Side-chain choices in a nanobody against a DUF4242 protein

The target was a DUF4242 domain-containing protein from Gammaproteobacteria: MPMYVIEREVPGAHELTAEQLQEASRQSNAVRNELGSADLQWMHSYISEDKIYCVYIAKDTDIIQEHSRCLDIPISRVCRVGSVTNPTTGGA

The binder was a nanobody (VHH) with this starting sequence: EVQLVESGGGLVQPGGSLRLSCAASGFTFSNKYMSWVRQAPGKGLEWVAVISEDGGFIDYVDSVKGRFTISRDNAKKSLYLQMNSLRAEDTAVYYCARGPGVLLRRGLAFAVRGQGTLVTVSS

Co-folded model of the target and the binder:
């Protein structure tokens, strides 16, 4: 299945408490289970100042959009991942 | 069609109490975060309180903690806000909203909300 990076505009994201992030994660997992977690696998998310970047492995972008509709959290951008590189890719 | 209808607003003196209600239709109420948001005259939207789908997570803006209580009845598809010890700064139009969850406390433009009910706290 393809990998995707999703951007969400979340004003004040860096101010979210651990309890708030735990609850948001629970809600995301509950929706994924309802939609079929085999078709939408959440790898991790990066919480920046006013934006959240989510990394998924998913069958298509339609299930990603449906997940966001169920959460009532809009997506600002969906990017299909072509390649992943790290220092080892360059012979490190 | 999603519909949210707020009620229970009115004029009350400082220190008084009101109970706001919201009737929801057009979606599976028991699967959604619900919130109260408010807009004071000449001000932007302010998130007030949020409750998770089963009531297991509740949070409030600091200015209302200890005075306001959010609750829900999933069988009646209804959301409530009990407001005690009301202050003049609580004067606002109060909206029932589907979402935002904990992530969008400042991004209220994404919330589906009703038409609101006016609460005026004045002597």
């Amino acid at each position: 299945m393809p990998m995707y990076v999703i951007e969400r505009e979340v004003p004040g994201a860096h101010e979210l408490t651990a309890e708030q992030l735990q609850e948001a994660s629970r809600q995301s997992n509950a929706v994924r289970n309802e939609l079929g977690s085999a078709d939408l696998q959440w790898m991790h998310s990066y919480i920046s100042e006013d934006k959240i970047y989510c990394v998924y492995i998913a069958k298509d972008t339609d299930i990603i959009q449906e997940h966001s509709r169920c959460l009532d959290i809009p997506i600002s951008r969906v990017c299909r991942v072509g390649s992943v590189t790290n220092p080892t890719t360059g012979g490190a | 069609e999603v519909q949210l209808v707020e009620s229970g607003g009115g004029l009350v003196q400082p220190g008084g109490s009101l109970r706001l209600s919201c009737a929801a239709s057009g979606f599976t109420f028991s699967n959604k975060y619900m919130s109260w948001v408010r807009q004071a005259p000449g001000k932007g939207l302010e998130w007030v309180a949020v409750i998770s789908e089963d009531g297991g997570f509740i949070d409030y803006v600091d200015s209302v903690k200890g005075r306001f209580t959010i609750s829900r009845d999933n069988a009646k598809k209804s959301l409530y806000l009990q407001m005690n010890s009301l202050r003049a700064e609580d004067t606002a139009v109060y909206y029932c909203a589907r979402g935002p969850g904990v992530l969008l406390r400042r991004g209220l433009a994404f919330a589906v909300r009703g038409q609101g009910t006016l609460v005026t706290v004045s002597s």

Residues are numbered sequentially along each chain, not by an antibody scheme. All structures and binding effects here were computed, and experiments might show something different.

The site combined a hydrophobic patch (target V10, L16, A24 and I73) with acidic E23, E34 and D72 and basic R26. The binder's CDR1 and CDR2 lay against the helix carrying target E23 and Q27, while V102, L103 and L104 of CDR3 covered the hydrophobic patch. This design served as the first lead.

The first variant was K32Y, in CDR1. The lysine had formed a salt bridge with target D72 and a hydrogen bond to the backbone of target C70. According to the prediction, K32Y made the binder far worse at holding the target. No reliable binding arrangement emerged, probably because a neutral ring could not replace the charge pairing.

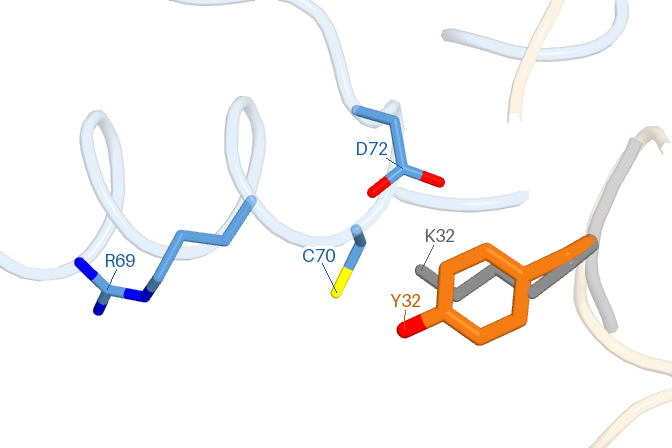
K32Y overlaid on the earlier pose, with the old side chain gray, the new one orange and target R69, C70 and D72 blue. These views use one predicted model apiece and draw its polar contacts as dashes; the text follows the consensus of the predictions, so the two can differ.

R106L replaced a CDR3 arginine that lay against target E15 and formed a salt bridge with it. Following this substitution, predicted binding was essentially unaltered. The leucine rested on target L16, and neighboring CDR3 contacts rearranged around target V10 and I73. Hydrophobic contact may have offset the lost ion pair. The starting design remained the lead.

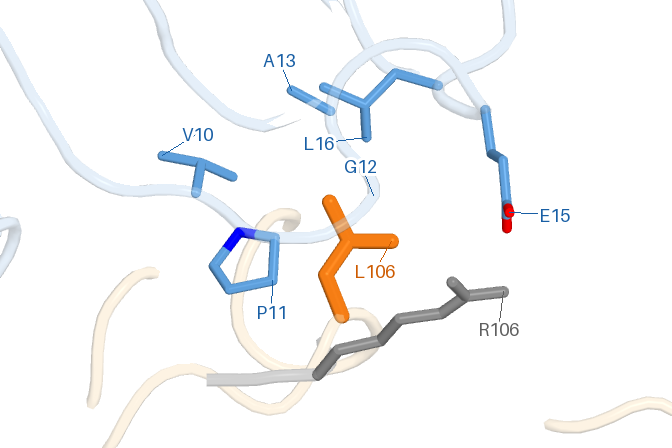
R106L with target V10, P11, G12, A13, E15 and L16.

K32H returned to the lysine that held target C70 and D72. The variant's computed affinity was lower than that of the current lead, and its placement was uncertain. Histidine is shorter than lysine and mostly uncharged at neutral pH, so, like tyrosine, it probably made a poor partner for the aspartate.

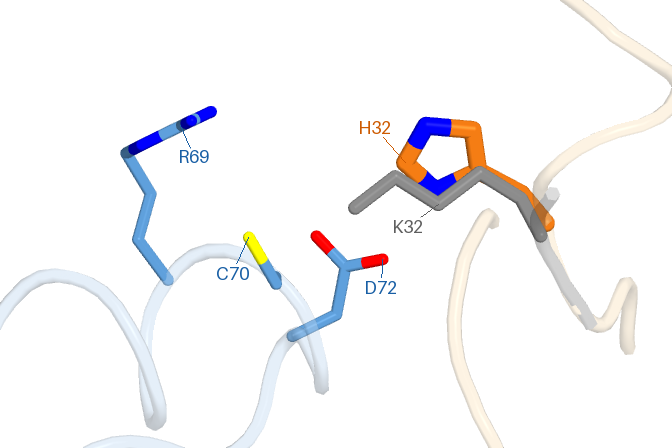
K32H with target R69, C70 and D72.

Y33G removed the CDR1 ring that lay on target E23 and Q27 and hydrogen-bonded to E23. The modelled verdict on binding was strongly unfavorable. The binder found no convincing position, plausibly because glycine left that helix face uncovered and loosened the loop.

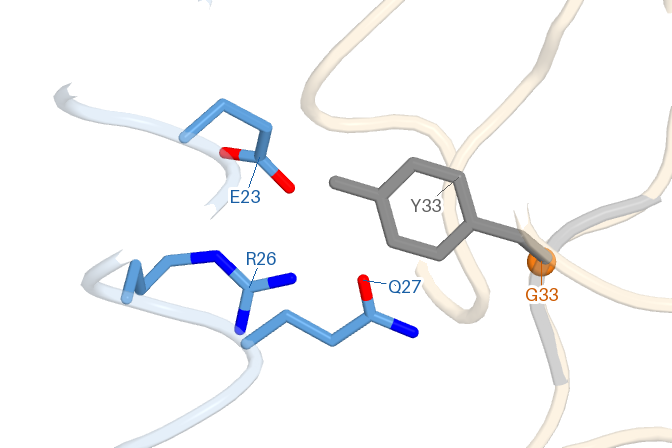
Y33G overlaid on the earlier pose, with target E23, R26 and Q27.

R98Q changed the CDR3 arginine that also formed a salt bridge with target D72. In the prediction, it made the binder worse at holding the target, and the complex was poorly defined. Glutamine is polar but neutral, so this result and those at binder position 32 suggested that D72 favored positive partners from both loops.

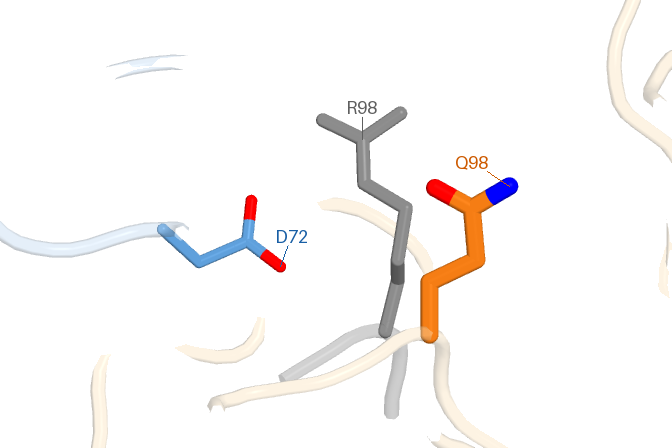
R98Q with target D72.

Y33W enlarged the ring lying on target E23 and Q27. Following the change, modelled binding was about the same, and the lead was kept. The binder shifted, placing tryptophan on target Q27 and V31 and binder W47 on target E23. Binder K32 lost its hydrogen bond to target C70, and binder E53 its salt bridge to target R26. A larger aromatic apparently fitted by trading some contacts for others.

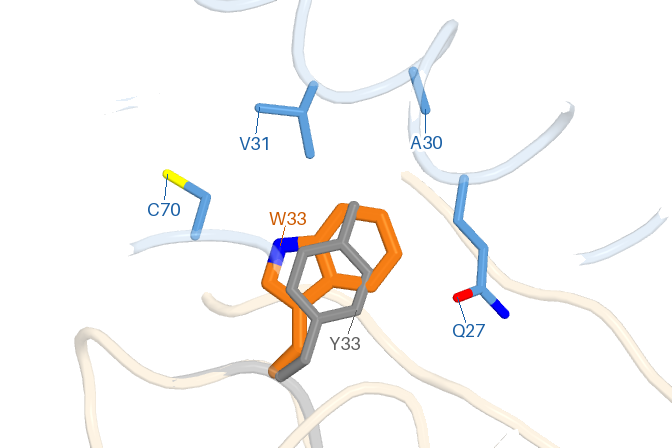
Y33W with target Q27, A30, V31 and C70, the old binder overlaid on the new pose.

N31K/Y33F/R106L/A109Y altered CDR1 and CDR3 together. Binder N31 had only grazed target E34, Y33 had engaged target E23 and Q27, R106 had paired with target E15, and A109 had no persistent contact. The variant's predicted affinity was higher than that of the current lead, and all four substitutions were carried forward.

The new K31 formed a salt bridge with target E34, F33 kept the ring contacts without the hydrogen bond, and L106 met target L16, while Y109 had no steady partner. Binder L108 gained target V10 and P11, whereas L103 and L104 gave up some contacts. The added ion pair was a plausible contributor, especially as R106L alone had been neutral, but no single substitution could be credited.

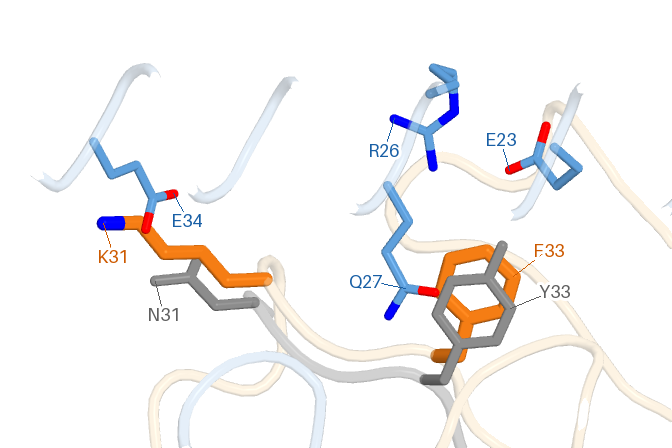
Y33F and N31K with target E23, R26, Q27 and E34.

G99R put a long, charged side chain on a CDR3 glycine that just brushed target L71 and D72. The computed binding verdict was strongly unfavorable, with no dependable model of the complex. Despite the nearby acid, there may have been no room for arginine, or the loop may have needed glycine's backbone freedom.

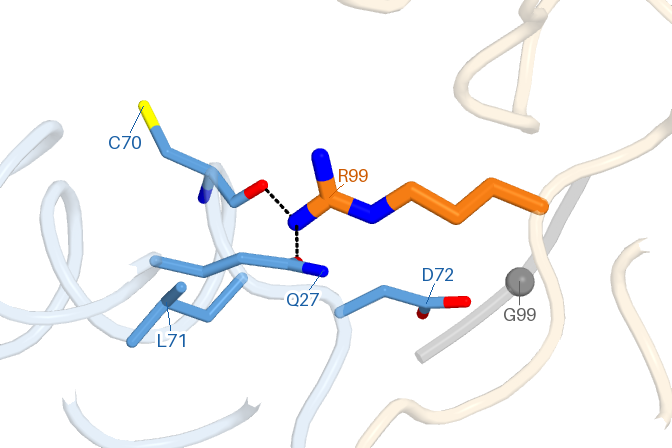
G99R with target Q27, C70, L71 and D72.

K32P/S52N/F57L/P100F involved all three CDRs. Binder K32 had held target C70 and D72, S52 had skimmed target E23 and R26, F57 had lain on target E19 and E23, and P100 on target D72 and I73. According to the prediction, the set weakened the binder's hold on the target.

The binder sat differently, with N52 hydrogen-bonded to target E34, L57 against that same residue, F100 on target Q27, V31 and L71, and P32 scarcely reaching target R69. These new contacts seemingly did not repay the loss of the old ones, although the individual effects could not be separated.

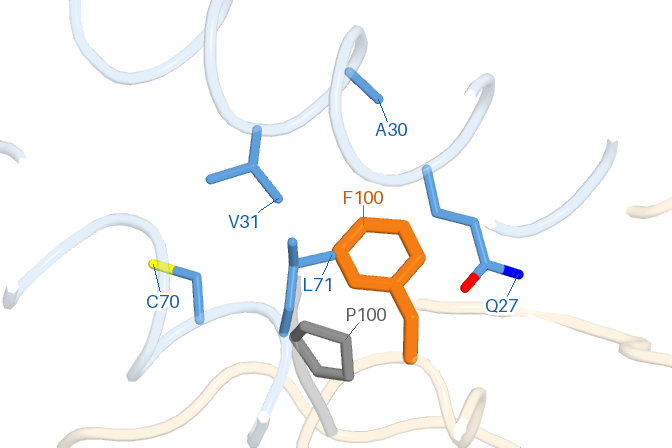
P100F with target Q27, A30, V31, C70 and L71, the old binder overlaid on the new pose.

K32R/V102R/L103F/F110Y combined a change at the same lysine with three in CDR3. V102 had nestled against target Q20, E23 and A24, and L103 against target V10, L16 and I73, while F110 had no lasting contact. Following these substitutions, predicted binding was greatly reduced, and no trustworthy arrangement was found. Added bulk and charge may have crowded the hydrophobic patch, but none of these changes was tested alone.

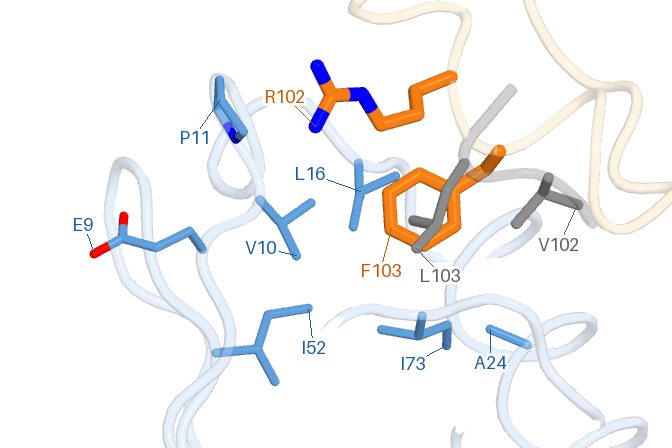
L103F and V102R with target E9, V10, P11, L16, A24, I52 and I73.

G107I added a branched side chain at a CDR3 position that had made no regular contact. The variant's modelled affinity was higher, and it became the current lead. The isoleucine settled on target V10, and binder L106 gained target V10 and G12, while binder L108 released target V10 and P11. The loop probably now covered this nonpolar surface more snugly.

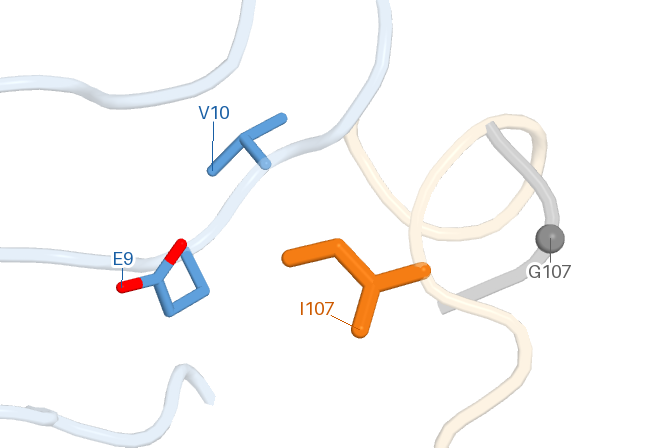
G107I with target E9 and V10, the old binder overlaid on the new pose.

E53D shortened the CDR2 glutamate that formed a salt bridge with target R26 while sitting near the like charge of target E23. The predicted verdict on binding was unfavorable. Aspartate kept both relationships, so the contacts did not explain the difference.

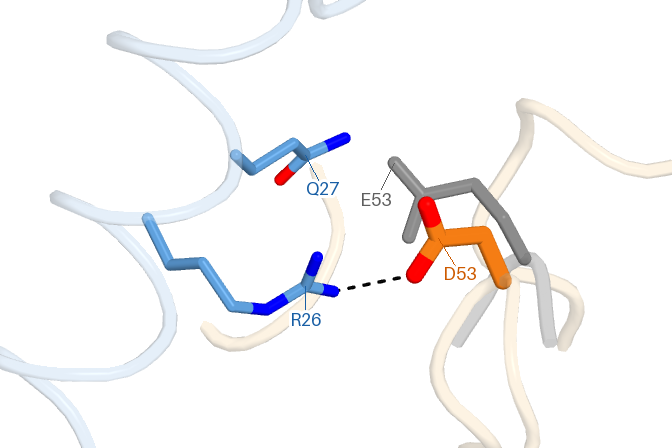
E53D with target R26 and Q27.

K32Y/F33Y/P100G/I107G included two reversions to starting residues. In the current lead, K32 hydrogen-bonded to the target C70 backbone, F33 lay on target E23 and Q27, P100 on target I73, and I107 on target V10. By the prediction, this binder was far worse at holding the target, and it could not be placed reliably. K32Y had been very damaging alone, and I107G undid an earlier gain, so both likely contributed.

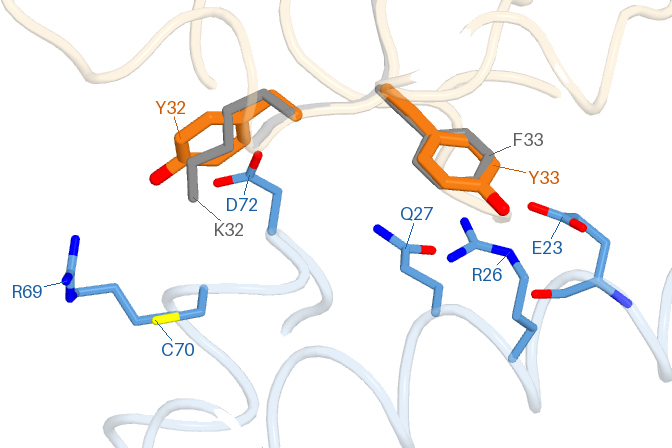
F33Y and K32Y overlaid on the earlier pose, with target E23, R26, Q27, R69, C70 and D72.

L104A trimmed a CDR3 leucine that had originally touched target V10 and I73 but had no stable contact in the current lead. Following L104A, computed binding was enhanced, and the variant became the lead. Alanine made no stable contact either, leaving the gain unexplained by contacts; a smaller side chain may have let the loop settle more easily.

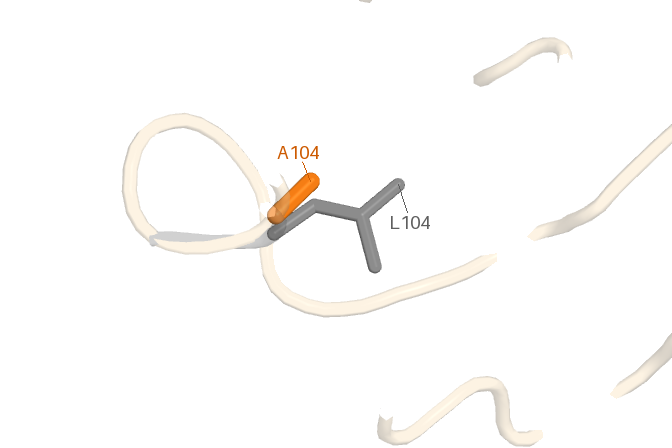
L104A, with no target residue close enough to be drawn.

E53Q/F57I/R105S/Y109W spanned CDR2 and CDR3. E53 had paired with target R26, F57 had lain on target Q20 and E23, R105 had lightly touched target Q20, and Y109 by now rested on target D72 and P74. The variant's expected affinity was far lower than that of the current lead, with no well-defined complex. Losing both the ion pair and the CDR2 ring was a plausible cause, though neither was isolated.

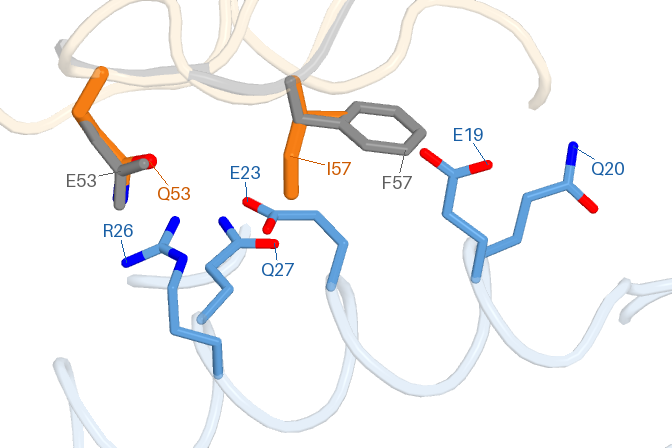
F57I and E53Q overlaid on the earlier pose, with target E19, Q20, E23, R26 and Q27.

R98N/G99D/L106N/I107F lay wholly in CDR3. R98 had paired with target D72, G99 had bordered target L71 and D72, L106 had covered target V10, G12 and L16, and I107 had touched target V10. The modelled binding verdict was strongly unfavorable, and no credible placement emerged. The set removed a positive charge and added a negative one near target D72, and put a polar group on the hydrophobic patch, any of which could have hurt.

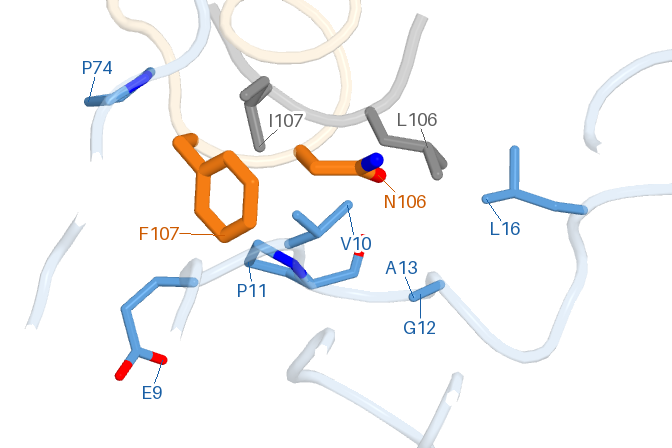
I107F and L106N overlaid on the earlier pose, with target E9, V10, P11, G12, A13, L16 and P74.

The best design overall carried N31K/Y33F/L104A/R106L/G107I/A109Y and was predicted to bind far better than the start, with a confidently modelled interface. Its sequence was: EVQLVESGGGLVQPGGSLRLSCAASGFTFSKKFMSWVRQAPGKGLEWVAVISEDGGFIDYVDSVKGRFTISRDNAKKSLYLQMNSLRAEDTAVYYCARGPGVLARLILYFAVRGQGTLVTVSS

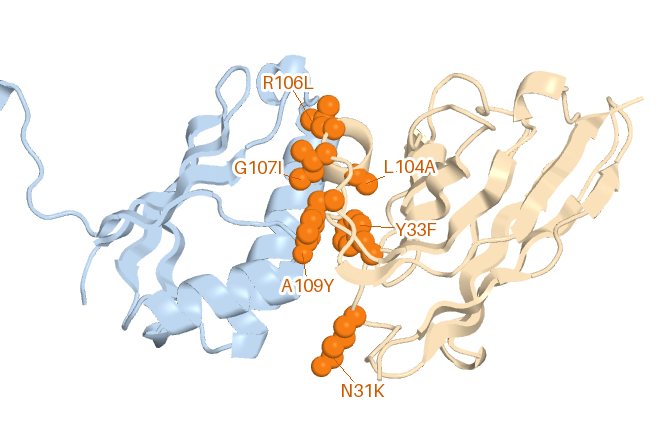
The whole final complex, with the target pale blue, the binder pale orange and side chains that differ from the start as orange spheres.

For this target, the predictions favored matched charges: binder K32 and R98 at target D72, binder E53 at target R26, and possibly binder K31 at target E34. They favored an aromatic ring at binder position 33 against the helix bearing target Q27, with binder F57 retained nearby. In CDR3 they favored aliphatic side chains, with V102 at target A24 and P100, L103, L106 and I107 across target V10, L16 and I73, along with small residues at binder positions 99 and 104.

They argued against neutralizing either partner of target D72, stripping the ring from binder position 33, shortening binder E53 or putting arginine at binder position 99. Less certainly, since the substitutions came in groups, they also disfavored bulkier or polar side chains where CDR3 met the hydrophobic patch.